User: The site on this target, an Xcc1710-like domain-containing protein from Pseudomonadota, combines an exposed strand edge with a hydrophobic patch bordered by charges. How can a 66-residue minibinder cover the greasy surface while satisfying the polar groups around it?

Target: MALQRTIDPRQKTFTAYGEGYVSVNSERFTQPVVVTPEQIFTDWPATDFASLTPAHFEYFLGLAPEVVLFGTGAKHTFPHPQLYRSLIEAGIAIEFMNTHAACRTYNILVAEDRKVVTAVLL

Starting binder: QEAREFSAKEDLEDAIKFYERRLKKLKSYDPDEKILAKQKEVEQRLLKLRARLKEELKAEEERARQ

Co-folded model of the target and the binder:
């Protein structure tokens, strides 16, 4: 499969959301995604809030973000801190919010040239 | 939530809430050089975002009157 997303030079921004999906640069995703200003990652294995594991949060370590914005789905929920202890120990900030708030916040932070990673559950 | 396009006003409002939460958290730590520098950065970002929101609200009011 071609590396189609890596040939799009445009900065990634969330352009829409709805029931069961988000759009990034007008491309719809119906699965959880991780978005950075440079790339969209669809290989993040998280599926829903109840099934989150420490490994899902360790995924973000390789991206070396200044901050992680984590959209928990339609409702704002707080995961147990043991799930994201690896980020705390690495000094990486993480904030939890409902998914559309995560998208909105990301759009501003990316325009401010911040090193932000946004992961969204649907 | 229904299908929606993102708007500058709503994006700014949520980003301001994010930075306000960040600032509150930073103020809860024992201060050191790094924490105080981060507080100042967040305060400066908040000032800019609040100014942008004020301009967006003013523009929205003008459109509504026309």
């Amino acid at each position: 499969m071609a590396l189609q997303r890596t040939i799009d030079p445009r900065q990634k921004t969330f352009t829409a959301y709805g029931e069961g999906y988000v759009s990034v640069n007008s491309e719809r995703f119906t699965q959880p995604v991780v978005v950075t200003p440079e790339q969209i990652f669809t290989d993040w294995p998280a599926t829903d809030f109840a099934s989150l594991t420490p490994a899902h949060f360790e995924y973000f370590l390789g991206l070396a973000p200044e901050v992680v914005l984590f959209g928990t789905g339609a409702k704002h929920t707080f995961p147990h801190p043991q799930l994201y202890r690896s980020l705390i120990e690495a000094g990486i900030a993480i904030e939890f919010m409902n998914t559309h708030a995560a998208c909105r916040t990301y759009n501003i932070l990316v325009a401010e040239d911040r090193k932000v990673v946004t992961a969204v559950l649907l | 939530q229904e299908a929606r396009e993102f708007s500058a006003k709503e994006d700014l409002e949520d980003a301001i809430k994010f930075y306000e939460r960040r600032l509150k958290k930073l103020k809860s730590y024992d201060p050191d050089e790094k924490i105080l520098a981060k507080q100042k950065e967040v305060e400066q970002r908040l000032l800019k975002l609040r100014a942008r929101l004020k301009e967006e609200l003013k523009a929205e009011e003008e459109r509504a009157r026309q």

Reply: The starting design lays a loop along the strand and its first helix across the patch, with its second helix at the rim. All structures and binding outcomes here are computed rather than measured, and may be mistaken. Each mutant is compared with the parent sequence, meaning the best design so far.

User: In the binder, is alanine in place of Glu2, together with phenylalanine in place of Tyr19, harmful or helpful to the complex?

Reply: Very harmful, by prediction, leaving no reliable bound arrangement. In the parent, loop residue Glu2 only grazes the target, while Tyr19 on the first helix rests against target Leu109 and hydrogen-bonds to target Glu112 and Arg114. Losing its hydroxyl is a plausible cause, but the two swaps cannot be separated.

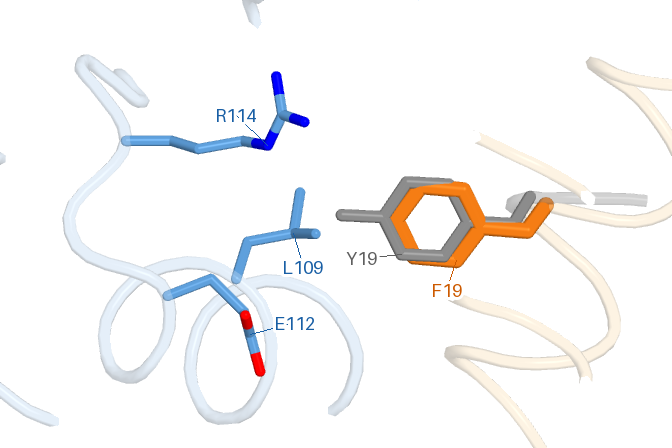
Phenylalanine in place of Tyr19 near target Leu109, Glu112 and Arg114, with the old side chain gray, the new one orange and target residues blue. The close-ups each come from a single predicted structure, whose polar contacts are dashed; only those that persist from model to model count as bonds in the text.

User: Would asparagine in place of Asp11 make a stronger or a weaker candidate?

Reply: Much stronger, the predictions suggest, and this mutant becomes the parent sequence. Either side chain sits on the first helix against target Arg104 and Ile108. The gains appear at binder Phe6, which adds a backbone hydrogen bond to target Thr15 and contact with target His100. Removing a charge beside the hydrophobic patch may help the neighboring loop settle.

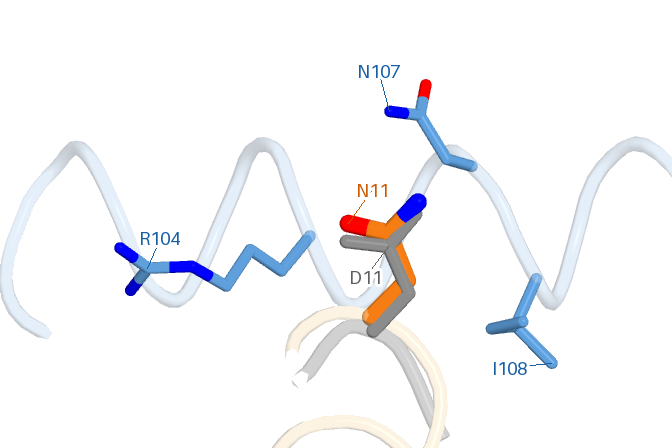
Asparagine in place of Asp11, beside target Arg104, Asn107 and Ile108.

User: What is your verdict on alanine in place of Arg4: a help, a hindrance, or neither?

Reply: A large predicted hindrance. This loop position keeps its backbone hydrogen bond and packing with target Tyr17 but loses a further hydrogen bond to it. Binder Phe6 also loses its bond to target Thr15, suggesting a less well seated loop.

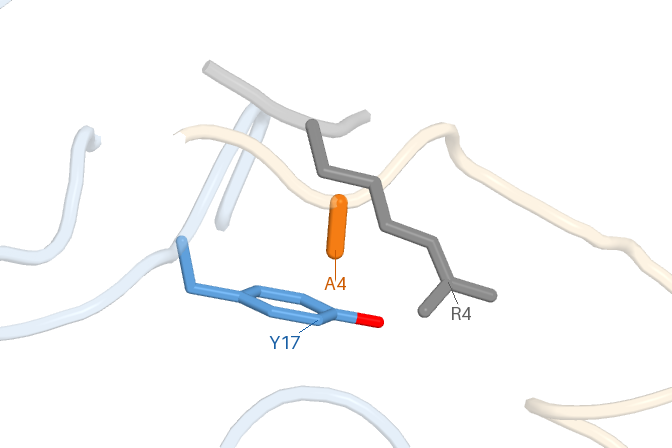
Alanine in place of Arg4, beside target Tyr17.

User: Would you keep or drop the mutant with tyrosine in place of Arg4 and glutamate in place of Arg45?

Reply: Drop it; predicted binding suffers badly. Tyrosine touches target Tyr17 without arginine's hydrogen bonds, and binder Phe6 loses its bond to target Thr15 and its contact with target His100. On the second helix, position 45 trades a salt bridge to target Glu112 for one to target Arg114, leaving two acids close together. Either swap could be responsible.

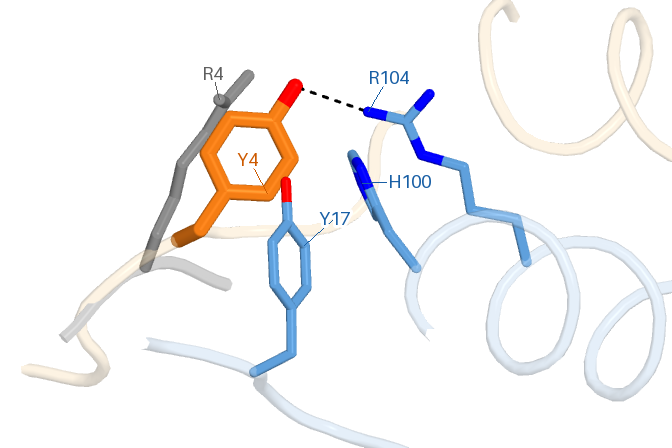
Tyrosine in place of Arg4, with target Tyr17, His100 and Arg104.

User: True or false: with tyrosine in place of Glu10, the binder no longer binds as well as the parent sequence.

Reply: True, it is predicted to bind less well. This first-helix position still touches target Arg104, but a neutral ring cannot keep the salt bridge. The loop also rearranges: binder Glu2 and Glu5 find new contacts, while binder Arg4 lets go of target Tyr17.

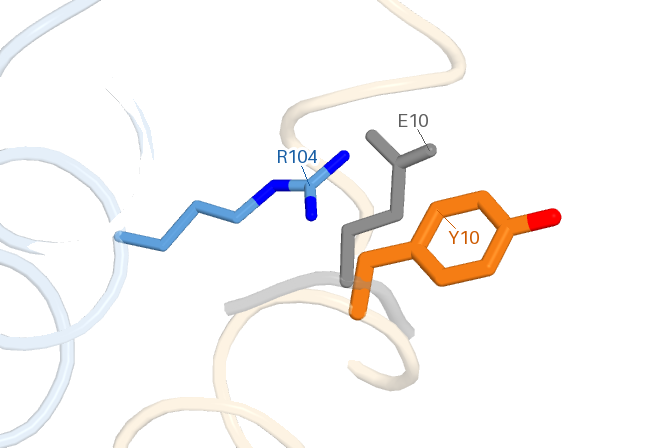
Tyrosine in place of Glu10, beside target Arg104.

User: Is arginine in place of Leu49 harmful or helpful?

Reply: Harmful, as modelled. Leucine on the second helix covers target Ile108, whereas arginine pairs with target Glu66 and approaches the positive target Arg114. Binder Leu53 takes up contact with the isoleucine, but binder Arg45 loses its salt bridge to target Glu112. The new charge pair apparently does not repay the disruption.

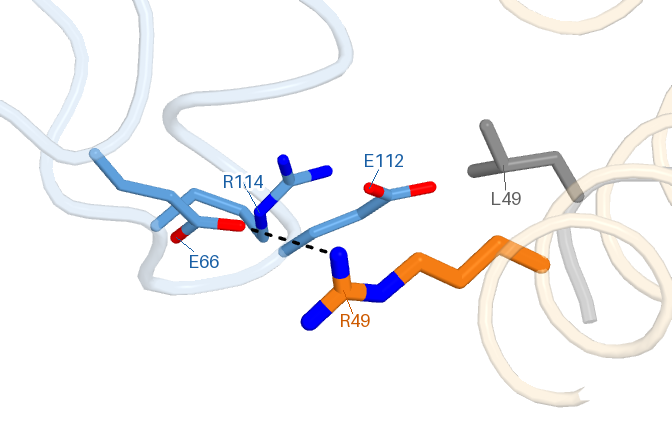
Arginine in place of Leu49 near target Glu66, Glu112 and Arg114, with the old binder superimposed on the new pose.

User: Would phenylalanine in place of Glu10 give a stronger or a weaker candidate?

Reply: Weaker, by prediction. Like tyrosine, it lies against target Arg104 without a salt bridge, and binder Glu5 gains contacts as binder Arg4 leaves target Tyr17. Both rings seem to cost a charge pair and unsettle the loop.

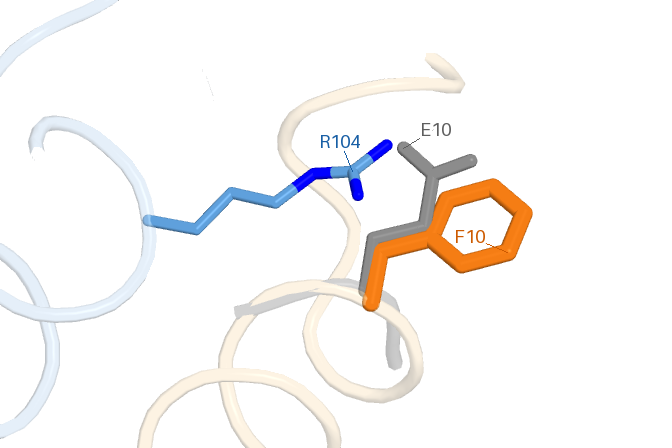
Phenylalanine in place of Glu10, beside target Arg104.

User: What about tyrosine in place of both Glu10 and Lys25: a help, a hindrance, or neither?

Reply: A major hindrance to predicted binding. The first helix loses salt bridges to target Arg104 and Glu95, and the new Tyr25 finds no lasting partner. Binder Arg21 picks up that glutamate, but the loop sheds hydrogen bonds to target Thr15 and Tyr17. Since Tyr10 alone costs less, the swap at 25 probably adds damage.

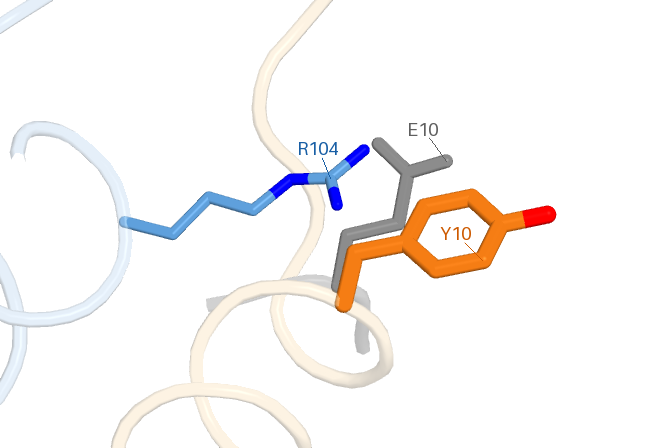
Tyrosine in place of Glu10 in the double mutant, beside target Arg104.

User: Would you keep tryptophan in place of Asp14 or drop it?

Reply: Drop it; modelled binding falls sharply. This first-helix position still touches target Ala101 and Arg104 but loses its salt bridge to the arginine. Binder Arg4 and Phe6 both lose their backbone bonds to the target strand, so the bulky ring may be displacing the loop.

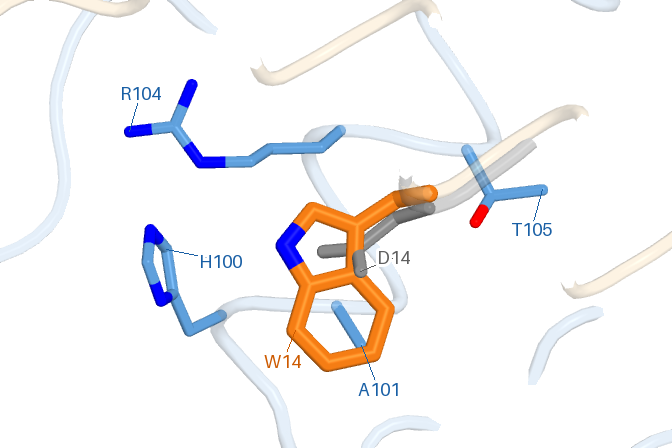
Tryptophan in place of Asp14, with target His100, Ala101, Arg104 and Thr105.

User: True or false: valine in place of Phe18 leaves the mutant binding less well than the parent sequence.

Reply: True, far less well in the prediction, which cannot place the binder with confidence. Phe18 reaches from the first helix to target Leu69, Glu95, Thr105 and Leu109. Valine is hydrophobic too, but probably fits this surface poorly, and its branched shape is less favorable in a helix.

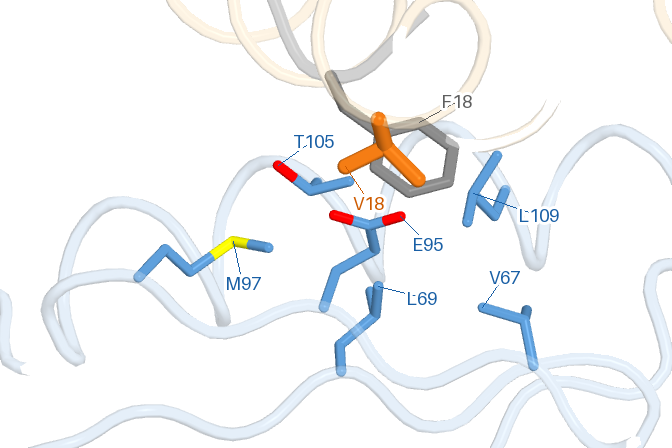
Valine in place of Phe18, with target Val67, Leu69, Glu95, Met97, Thr105 and Leu109.

User: Does tyrosine in place of Asn11 harm or help the complex?

Reply: It is predicted to do great harm, and no dependable complex emerges. Asparagine fits against target Arg104 and Ile108, where a large ring may lack room, although there are no new contacts to confirm that.

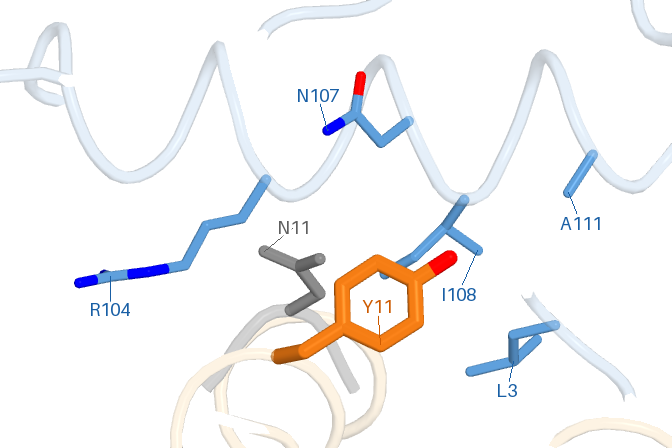
Tyrosine in place of Asn11, with target Leu3, Arg104, Asn107, Ile108 and Ala111.

User: Is the mutant with asparagine in place of Phe6 and tyrosine in place of Asp14 a stronger or a weaker candidate?

Reply: Far weaker, as computed, with its position on the target uncertain. The parent's Phe6 nestles between target residues Phe14 to Tyr17 and the target helix bearing His100, Cys103 and Arg104. A small amide would replace that ring poorly, but tyrosine also adds bulk where binder Asp14 pairs with target Arg104, so neither swap can be singled out.

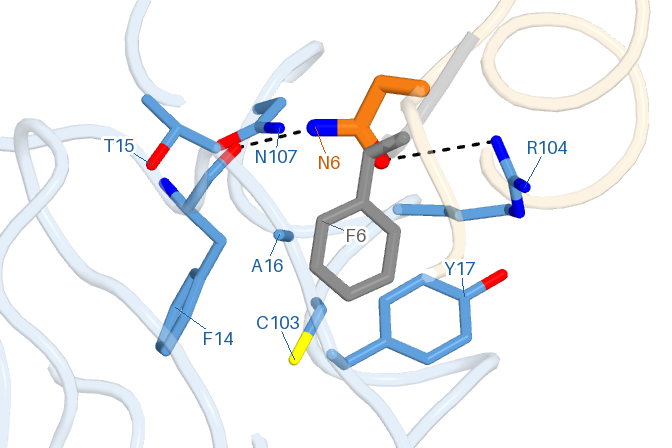
Asparagine in place of Phe6, with target Phe14 to Tyr17, Cys103, Arg104 and Asn107.

User: Your verdict on leucine in place of Glu10 with tryptophan in place of Phe18: help, hindrance, or neither?

Reply: A severe predicted hindrance, with no trustworthy binding mode. Leucine cannot form glutamate's salt bridge to target Arg104, and tryptophan may be too large for phenylalanine's place by target Leu69 and Leu109. Their separate effects are unknown.

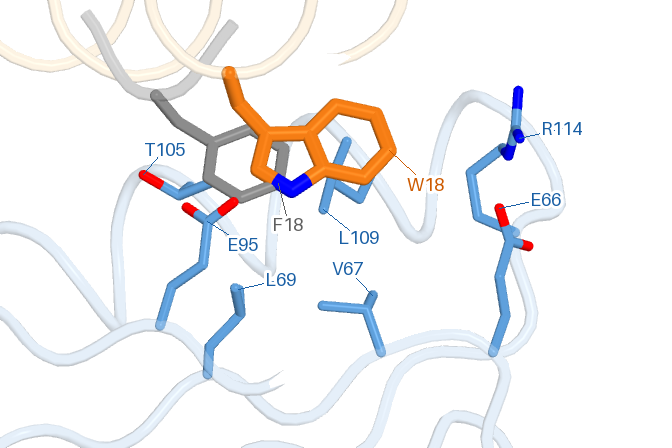
Tryptophan in place of Phe18, with target residues including Leu69, Glu95, Thr105 and Leu109.

User: Keep or drop methionine in place of Arg4?

Reply: Drop it; binding is expected to suffer greatly. Like alanine, methionine retains the backbone bond and packing with target Tyr17 but lacks the extra hydrogen bond. Binder Phe6 loses its bond to target Thr15 and contact with target His100, so a long side chain apparently does not suffice to seat the loop.

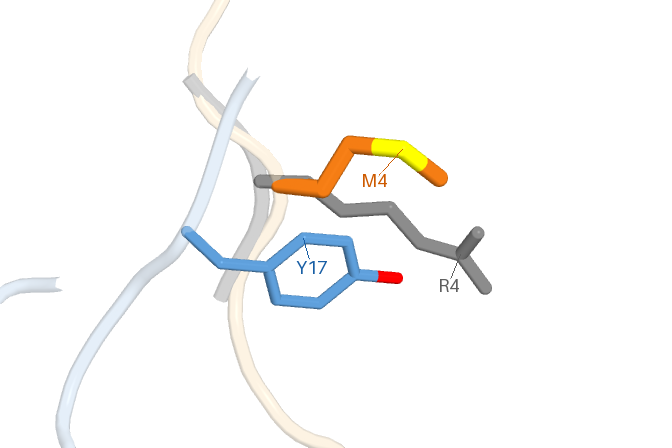
Methionine in place of Arg4, beside target Tyr17.

User: True or false: with aspartate in place of Glu10, binding falls below that of the parent sequence.

Reply: True, far below in the prediction. The salt bridge and packing with target Arg104 survive, and binder Arg21 gains a bridge to target Glu95, yet binder Arg4 loses packing and a hydrogen bond with target Tyr17. Glutamate's length may matter along with its charge, though the contacts do not explain why aspartate fares worse than the rings.

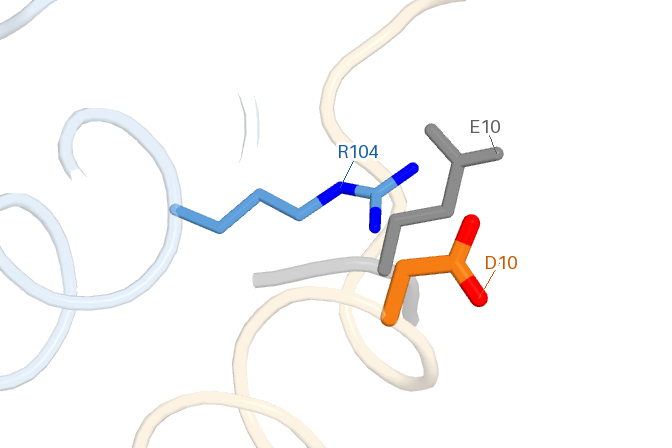
Aspartate in place of Glu10, beside target Arg104.

User: Is glycine in place of Leu12 harmful or helpful?

Reply: Very harmful, according to the prediction, which finds no convincing placement. Leu12 on the first helix leans on target Ile108. Glycine removes that hydrophobic side chain and may also loosen the helix.

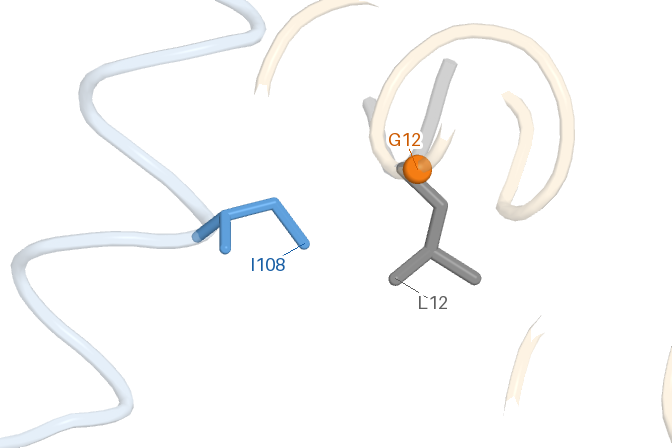
Glycine in place of Leu12, beside target Ile108.

User: Would glycine in place of Arg4 plus alanine in place of Asp14 make a stronger or a weaker candidate?

Reply: Stronger, by prediction, and both swaps join Asn11 in the parent sequence. Gly4 keeps only the backbone bond to target Tyr17, and arginine's charge no longer sits near target Arg104. Ala14 still touches that target arginine but gives up the salt bridge and contact with target Ala101.

No contact is gained to explain the improvement. However, binder Phe6 keeps its bond to target Thr15, which the other replacements at position 4 lose. Glycine's flexibility may suit the loop, and alanine may steady the helix, but neither swap can take the credit alone.

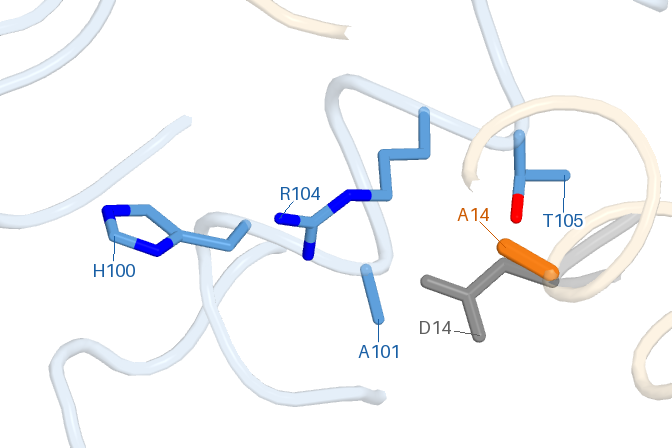
Alanine in place of Asp14, with target His100, Ala101, Arg104 and Thr105.

User: Is arginine in place of Glu5 a help, a hindrance, or neither?

Reply: Neither, really; predicted binding is about the same, and the parent sequence keeps Glu5. Both side chains merely brush target Thr15, Ala16 and Tyr17, which may be why reversing this loop charge matters so little.

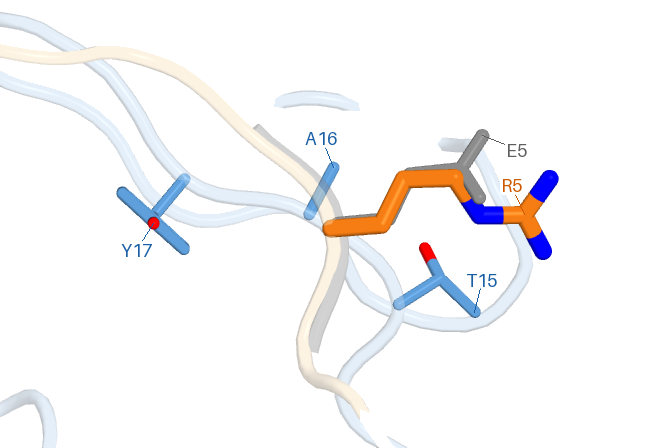
Arginine in place of Glu5, near target Thr15, Ala16 and Tyr17.

User: Which design comes out best overall?

Reply: The one with glycine in place of Arg4, asparagine in place of Asp11 and alanine in place of Asp14. It is predicted to bind far better than the starting design, with a confidently modelled interface.

Final binder: QEAGEFSAKENLEAAIKFYERRLKKLKSYDPDEKILAKQKEVEQRLLKLRARLKEELKAEEERARQ

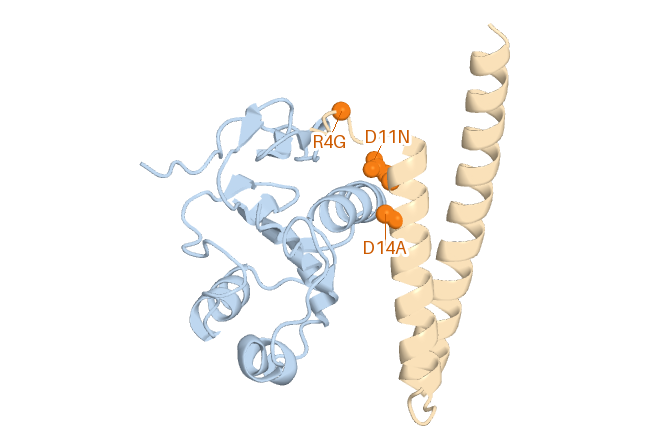
The whole final complex, with the target pale blue, the binder pale orange and side chains that differ from the start as orange spheres.

User: What does this target want from a binder?

Reply: The predictions favor a loop whose backbone pairs with the target strand, binder position 4 with target Tyr17 and binder Phe6 with target Thr15, while the phenylalanine ring lies between strand and helix. Around target Arg104, they favor glutamate at binder position 10 and the small, neutral asparagine at 11. Glycine at 4 and alanine at 14 are supported only as a pair.

On the hydrophobic patch, they favor keeping binder Phe18 against target Leu69 and Leu109, and binder Leu12 and Leu49 against target Ile108. At the rim, the best design retains binder Tyr19, Lys25 and Arg45 as partners for target charges, although each is changed only alongside another swap.

The predictions argue against bulky rings at binder positions 10, 11 and 14, shorter side chains at 10, 12 and 18, arginine at 49, and alanine or methionine alone at 4. A salt bridge is no guarantee of better predicted binding, so judge each swap also by what happens to the loop and the hydrophobic contacts elsewhere.